# Minibinder mutations against a bacterial XRE-family transcriptional regulator

The target was a bacterial transcriptional regulator of the XRE family.

Target sequence: MSDLARSPKQIGSIIRRVRKKRGLSQMELSERTGLRQGTISLIETGNPAARIETLLAVLAALDLDFRISTREPGPSHTDDLEDLFG

Starting binder sequence: SPSPEQAKAKIREQFDHHIMQLEMIAGGNPTPEEVADIVDDTGMNLRAFKGTLPELVDELLSKIAEVKKLAAEGKISAEEAIEKLEELKKLAN

This is the structural model for those sequences.
């Protein structure tokens, strides 16, 4: 199941949720990735200073894929427009 | 292994770290779940120090669980959660 993320904050929230669901502390994820705990915190809070390469390393450690798709109108009040994009 | 004083310093760093995370989201109208998750992470990171300071860590984990519950129920703001975590940090002085 994919999560919709249109902002650094939304991406960070997804990462924190998956990390916690796996029972990992930020320190434990830091050990697994070789990244500093502060770097993981920047990603999870959506701080714009986080590097894309660092984000990808965290995603890989959590078995998450980063997919790019055509943007759809807001999901809360729109009909399914996937048929229009094919 | 770290001395008790080294472990206390690291515990205080964890509080500062998570307080900073709460400060970063406080201006963005965070949800109760977002506040509670950061409070919970404070406790998760303190588990590393239980071997050195078991009584202090157990007390802190119990009190952090109380703050997490209040945050999850929407009874405290991010700013109030910060205040409560700052008070708990003093136990590691």
């Amino acid at each position: 199941m994919s999560d919709l993320a249109r902002s650094p904050k939304q991406i960070g929230s997804i990462i924190r949720r998956v990390r916690k669901k796996r029972g990992l502390s930020q320190m434990e994820l830091s050990e697994r990735t070789g990244l500093r705990q502060g770097t993981i915190s920047l990603i999870e809070t959506g701080n714009p200073a986080a590097r894309i390469e660092t984000l990808l390393a965290v995603l890989a450690a959590l078995d998450l894929d980063f997919r790019i798709s055509t943007r759809e109108p807001g999901p809360s009040h729109t009909d399914d427009l996937e048929d229009l994009f094919g | 292994s770290p001395s008790p004083e080294q472990a206390k310093a690291k515990i205080r760093e964890q509080f500062d770290h998570h307080i900073m995370q709460l400060e970063m989201i406080a201006g963005g109208n965070p949800t109760p779940e977002e506040v509670a998750d950061i409070v919970d992470d404070t406790g998760m990171n303190l588990r590393a120090f239980k071997g050195t300071l078991p009584e202090l860590v157990d007390e802190l984990l119990s009190k952090i669980a109380e703050v997490k519950k209040l945050a999850a129920e929407g009874k405290i703001s991010a700013e109030e959660a910060i205040e409560k975590l700052e008070e708990l940090k003093k136990l590691a002085n």

All structures and mutation effects described here were inferred by computation, not measured.

## Step 1: Asp37Gln/Ile38Met/Asp40Glu

With Asp37Gln/Ile38Met/Asp40Glu, predicted binding was compromised relative to the starting design, which remained the baseline. On binder helix 2, Asp37 had rested against target Arg16 and Lys20, Ile38 had grazed Arg16, and Asp40 had formed a salt bridge with Lys20. The variant could not be placed reliably, so its contacts were unknown. Losing a negative charge beside these basic residues may have contributed.

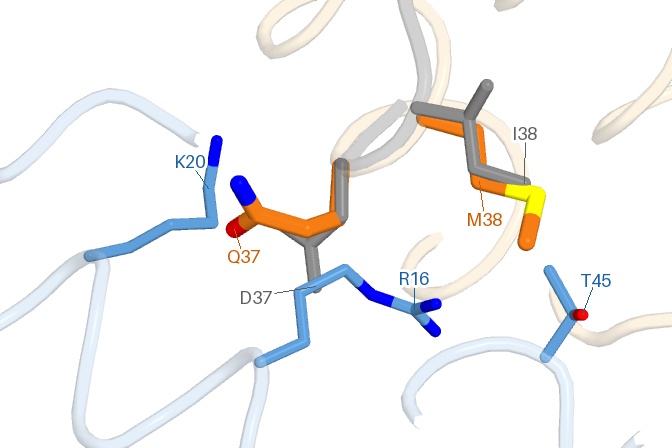
Asp37Gln and Ile38Met overlaid on the earlier pose near target Arg16, Lys20 and Thr45, with old side chains gray, new ones orange and target residues blue. Only one of the repeated predictions is pictured each time, with dashes for its possible hydrogen bonds; the text follows the consensus of the predictions, so the two can differ.

## Step 2: Met24Ser/Phe49Leu

Met24Ser/Phe49Leu yielded a binder predicted to grip the target about as firmly as the baseline, and was not kept. Met24, on binder helix 1, had only brushed target Thr45 and Asn47, and serine still brushed Thr45. Leucine lost Phe49's marginal contact with target Met27. Neither original side chain appeared to contribute much.

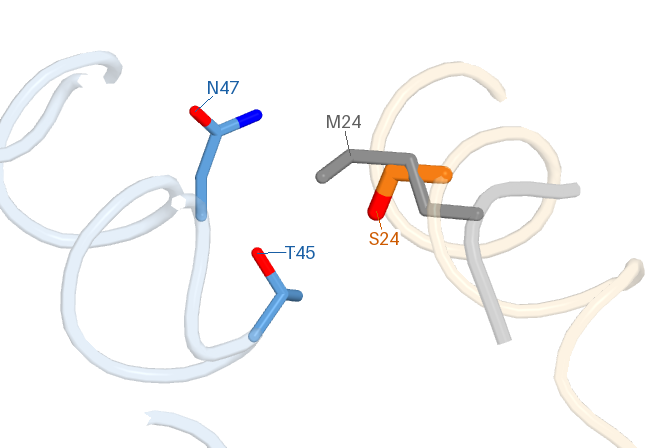
Met24Ser beside target Thr45 and Asn47.

## Step 3: Lys10Met/Gln21Glu/Met24Arg

The Lys10Met/Gln21Glu/Met24Arg change helped predicted binding greatly and became the baseline. On binder helix 1, Glu21 kept glutamine's hydrogen bond to target Ser41 and its packing against Ser41 and Thr45. It added a salt bridge to target Arg16 and a hydrogen bond to Gln26, despite lying near the target's acidic Glu44.

Arg24 hydrogen-bonded to target Ser41 and lay against Leu42, where a long side chain with a polar tip could both pack and donate hydrogen bonds. Binder Asp41 also gained a salt bridge to target Arg16, while position 10 made no lasting contact before or after. The new polar network probably explained the gain, though no mutation was tested alone.

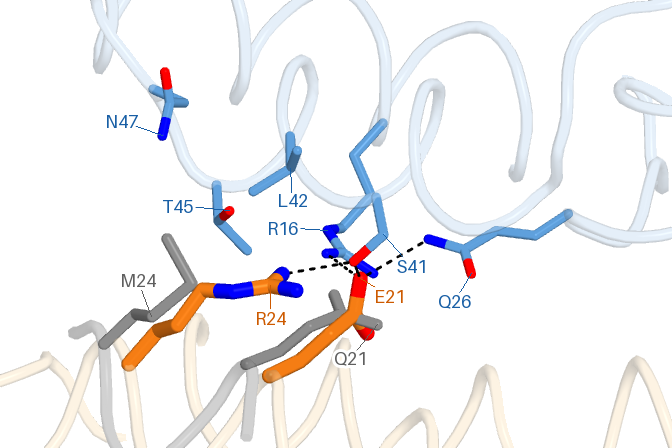
Gln21Glu and Met24Arg with target Arg16, Gln26, Ser41, Leu42, Thr45 and Asn47.

## Step 4: Asp41Asn/Asn45Glu

The model indicated that Asp41Asn/Asn45Glu weakened the interface, and the pair was dropped. Binder Asp41, on helix 2, had formed salt bridges with target Arg16, Arg19 and Lys20; neutral asparagine only hydrogen-bonded to Arg19 and Lys20. Binder Glu21 also lost its bridge to Arg16. Glu45 preserved asparagine's hydrogen bonds to target Ser25 and the backbone of Gln26 and Met27, making the missing charge at 41 the likelier cause.

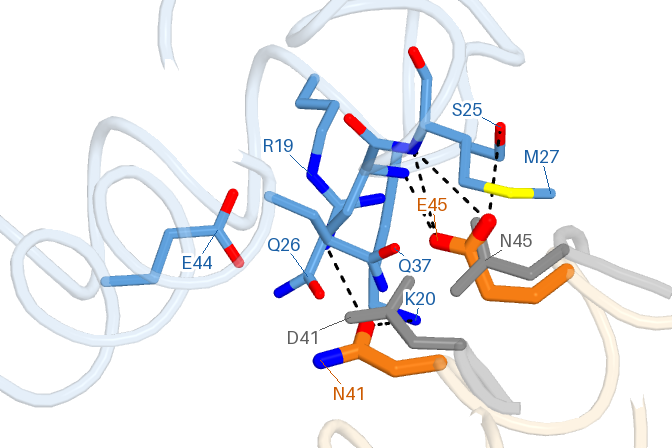
Asn45Glu and Asp41Asn near target Arg19, Lys20, Ser25, Gln26, Met27 and Glu44.

## Step 5: His17Ser/Asp41Ile/Asn45Val

With His17Ser/Asp41Ile/Asn45Val, the binder's affinity was expected to fall sharply, so the baseline stood. Binder His17 had hydrogen-bonded to target Gln26 and touched Gln37. The other mutations removed the side-chain polar groups of Asp41 and Asn45. No dependable pose emerged, but isoleucine would plausibly be a poor partner for the target's cluster of positive charges.

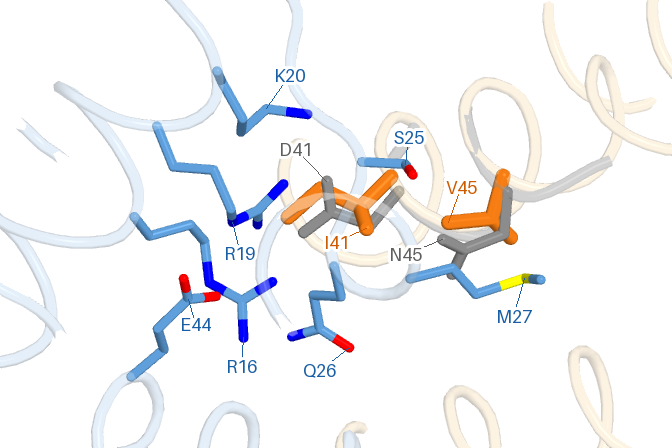
Asp41Ile and Asn45Val overlaid on the earlier pose near target Arg16, Arg19, Lys20 and Ser25 to Met27.

## Step 6: Glu21Gln/Asp41Asn

In the modelled complex, the Glu21Gln/Asp41Asn variant bound far less favorably than the baseline and was discarded. Both binder acids had paired with target Arg16, and the amides preserved their shapes without their charges. The pose was uncertain, but the result suggested that attraction to the basic patch outweighed any repulsion from target Glu44.

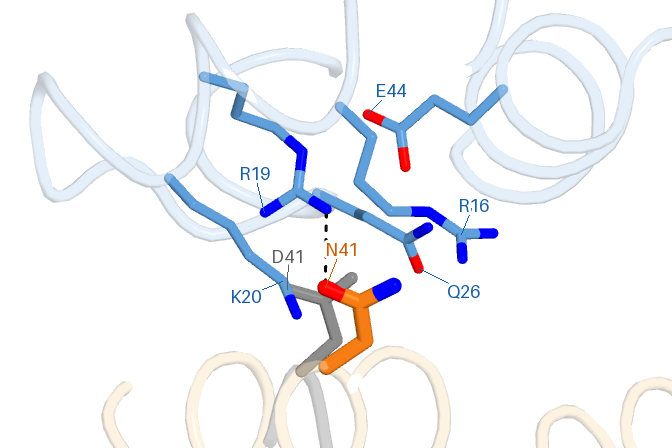
Asp41Asn with target Arg16, Arg19, Lys20, Gln26 and Glu44.

## Step 7: Glu21Gln/Glu34Asn/Met44Phe

Predicted binding was severely compromised by Glu21Gln/Glu34Asn/Met44Phe, which was not adopted. It removed the binder charges paired with target Arg16 and Lys9. It also put a rigid ring in place of flexible Met44, which had lain along the target's Gly23–Ser25 loop. Without a trustworthy pose, these effects could not be separated.

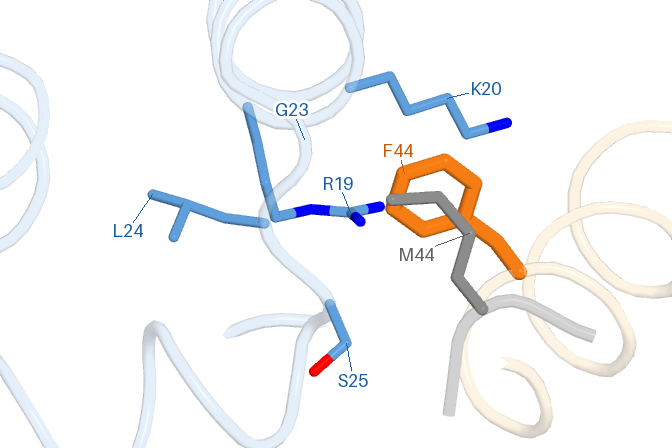
Met44Phe beside target Arg19, Lys20, Gly23, Leu24 and Ser25.

## Step 8: Glu34Asp/Asn45Gly/Ile64Val

Glu34Asp/Asn45Gly/Ile64Val gave a binder predicted to hold the target more firmly, and all three mutations were carried forward. The shorter Asp34 lost the salt bridge to target Lys9. Gly45 gave up asparagine's hydrogen bonds and only skimmed target Ser25 and Met27, while position 64, on helix 3, stayed out of the interface. Binder His18 gained packing against target Gln26 as His17 lost its hydrogen bond there. These contacts did not explain the gain, but the lost interactions were evidently dispensable.

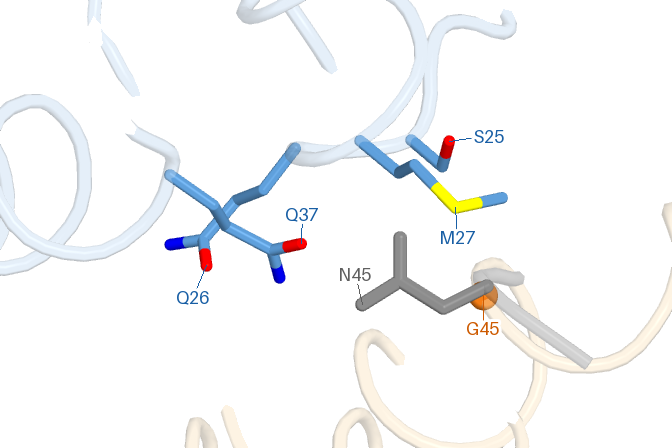
Asn45Gly next to target Ser25, Gln26, Met27 and Gln37.

## Step 9: His17Asn/Thr42Val

The His17Asn/Thr42Val change improved predicted binding and formed the new baseline. On binder helix 1, the smaller Asn17 made only glancing contact with target Gln37, where histidine had packed. Position 42, on helix 2, had no persistent target contact as either residue. The contacts offered no clear reason for the improvement.

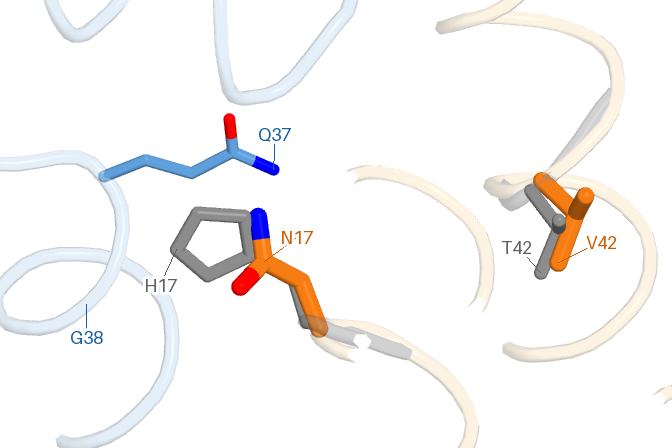
His17Asn and Thr42Val with target Gln37 and Gly38.

## Step 10: Glu21Gln/Arg24Tyr/Gly45Asn

According to the model, Glu21Gln/Arg24Tyr/Gly45Asn greatly weakened the interface, leaving the baseline unchanged. Binder Gln21 traded the salt bridge to target Arg16 for a hydrogen bond and lost its bond to Ser41. Tyr24 rested on target Thr45 and Asn47 without arginine's hydrogen bonds to Ser41 and Thr45. Asn45 recovered its former hydrogen bonds, which apparently could not offset the losses on helix 1.

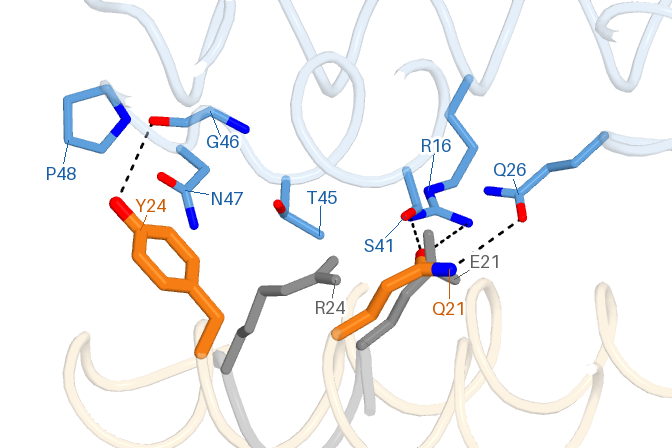
Glu21Gln and Arg24Tyr near target Arg16, Gln26, Ser41, Thr45 and Asn47.

## Step 11: Glu21Gln/Arg24Glu/Ile38Leu

For a binder carrying Glu21Gln/Arg24Glu/Ile38Leu, expected affinity dropped steeply, and the mutations were set aside. Gln21 again lacked the salt bridge, although Leu38 packed more closely against target Arg16 than isoleucine had. Glu24 hydrogen-bonded to target Thr45 and Asn47 but left Ser41 and Leu42, and binder Ile25 came off Thr45. Bonding to this neighboring surface seemed no substitute for the original network.

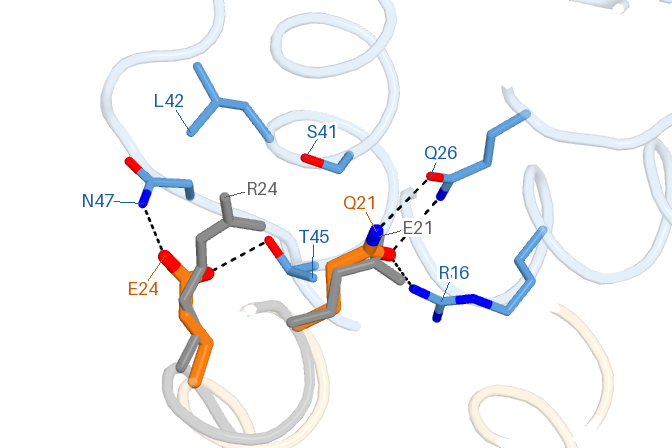
Glu21Gln and Arg24Glu with target Arg16, Gln26, Ser41, Leu42, Thr45 and Asn47.

## Step 12: Arg24Asp/Ile38Tyr/Asp41Glu

The Arg24Asp/Ile38Tyr/Asp41Glu variant was computed to bind much less favorably and was not retained. Binder Glu41 kept aspartate's salt bridges, Tyr38 leaned on target Arg16, and binder Asp37 gained bridges to Arg16 and Lys20. However, the short Asp24 had no stable contact, and binder Glu21 lost its pairing with Arg16. Extra contacts on helix 2 apparently could not compensate for a loosened helix 1.

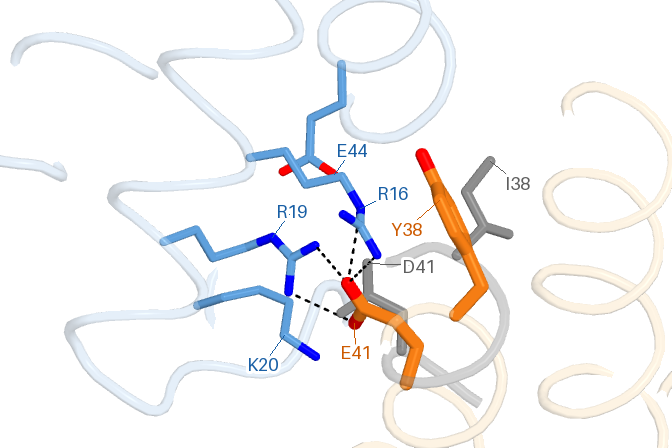
Asp41Glu and Ile38Tyr beside target Arg16, Arg19, Lys20 and Glu44.

## Step 13: Arg24Leu/Asp37Thr/Met44Asp

With Arg24Leu/Asp37Thr/Met44Asp, modelled binding suffered badly, and the baseline was kept. Leu24, unable to form side-chain hydrogen bonds, only grazed target Leu42 and Thr45. Thr37 packed against target Arg16 and Lys20 but lacked the earlier backbone hydrogen bond to Lys20. Asp44 gained a salt bridge to Lys20 while giving up methionine's packing on target Gly23 and Leu24. The losses seemed to outweigh both that bridge and new hydrogen bonds from binder Asn17 to target Gln26 and Ser41.

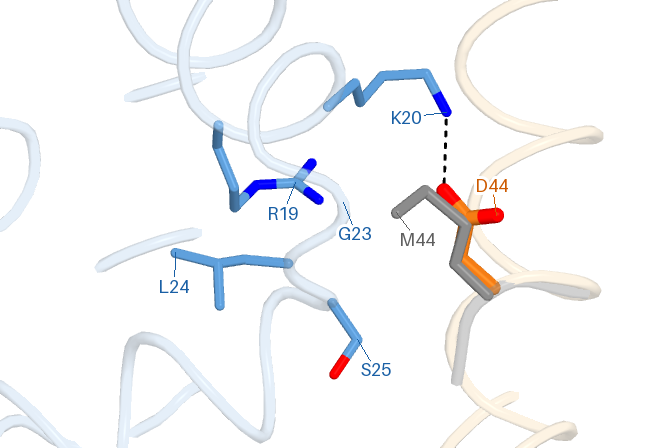
Met44Asp near target Arg19, Lys20, Gly23, Leu24 and Ser25.

## Step 14: Arg24Met/Val42Leu/Glu86Lys

Arg24Met/Val42Leu/Glu86Lys produced a binder with a much weaker predicted grip, so it went no further. Binder positions 42 and 86 had no sustained target contact before or after. Met24 lost arginine's hydrogen bonds and touched target Leu42, Thr45 and Asn47 only lightly. As the only mutation at the interface, it pointed to the importance of arginine's polar tip, though indirect effects of the others remained possible.

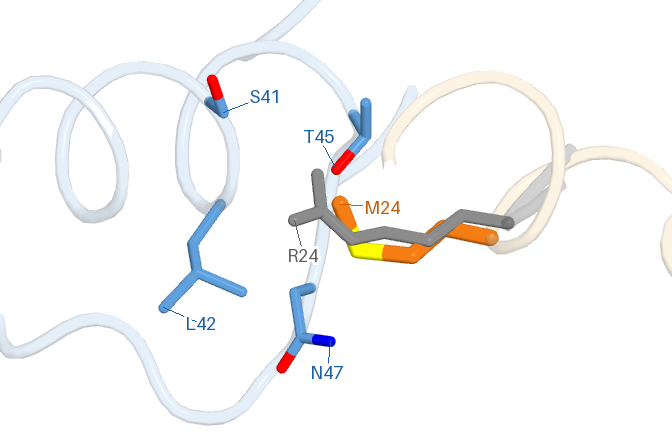
Arg24Met with target Ser41, Leu42, Thr45 and Asn47.

## Step 15: Glu21Asp/Ile38Val

The Glu21Asp/Ile38Val change hurt predicted binding substantially and was rejected. Binder Val38 grazed target Arg16 much as isoleucine had. Asp21 kept the salt bridge and hydrogen bonds but no longer packed against target Ser41. Binder Arg24 lost its hydrogen bond to target Thr45, and Ile25 lost its packing there. Glutamate's length, as well as its charge, therefore seemed to matter.

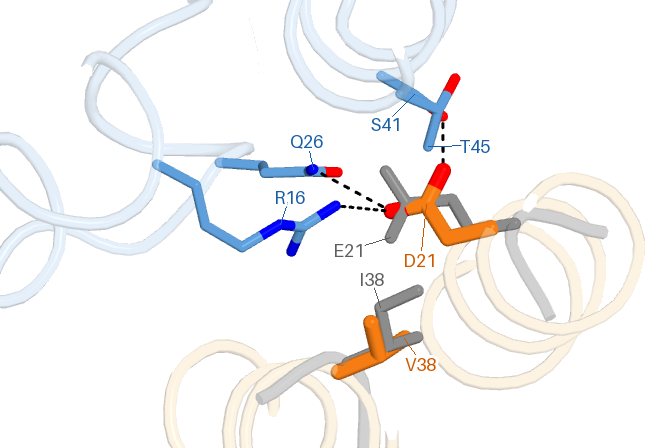
Glu21Asp and Ile38Val near target Arg16, Gln26, Ser41 and Thr45.

## Step 16: Gln14Met/Glu21Met

The model predicted a far weaker interface for Gln14Met/Glu21Met, which was not carried forward. Binder Met14 lost glutamine's hydrogen bond to target Gln37. Met21 still packed against target Ser41 and Thr45 but had none of glutamate's polar interactions, and binder Arg24 lost its bond to Ser41. New packing by binder Met20 on target Ser41 and Leu42 apparently could not replace the polar contacts.

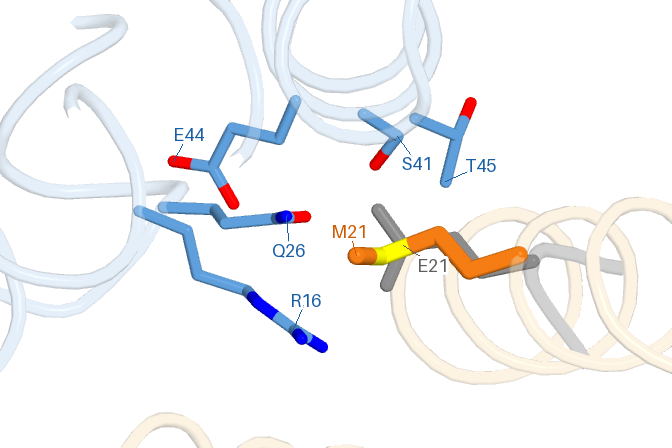
Glu21Met with target Arg16, Gln26, Ser41, Glu44 and Thr45.

## Final design

The best design was the baseline from step 9, combining Lys10Met/Gln21Glu/Met24Arg, Glu34Asp/Asn45Gly/Ile64Val and His17Asn/Thr42Val. It was predicted to bind far better than the starting design, with a confidently modelled interface.

Final binder sequence: SPSPEQAKAMIREQFDNHIMELERIAGGNPTPEDVADIVDDVGMGLRAFKGTLPELVDELLSKVAEVKKLAAEGKISAEEAIEKLEELKKLAN

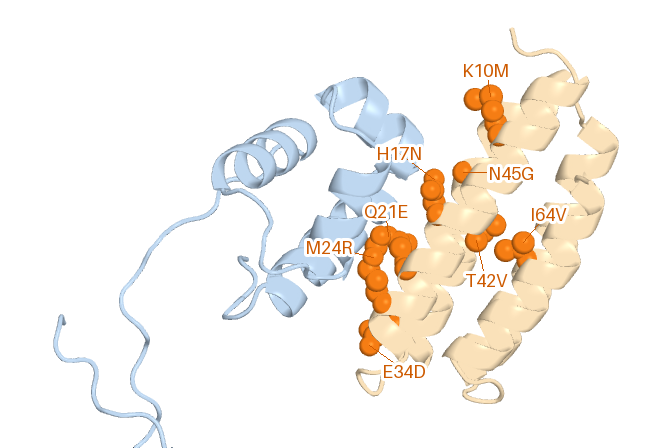
The whole final complex, with the target pale blue, the binder pale orange and side chains that differ from the start as orange spheres.

## What the target wanted from a binder

The predictions favored acidic side chains facing the target's basic patch of Arg16, Arg19 and Lys20. Binder Asp41 bridged the whole patch, supported by Asp40 at Lys20. Glu21 linked Arg16 to target Gln26 and Ser41, and appeared to need both its charge and its reach. At binder position 24, arginine was preferred, hydrogen-bonding to target Ser41 and Thr45 while lying against Leu42.

Around this core, binder Gln14 hydrogen-bonded to target Gln37, Ile25 packed against Thr45, flexible Met44 covered the Gly23–Ser25 loop, and Arg47 paired with Glu28. Their individual contributions were not isolated. Glycine served at binder position 45, and a salt bridge to target Lys9 was unnecessary.

The predictions argued against neutralizing binder position 21 or 41, shortening Glu21, or replacing Arg24 with a hydrophobic, aromatic or acidic residue. Those mutations always came with others, but added contacts elsewhere never rescued predicted binding.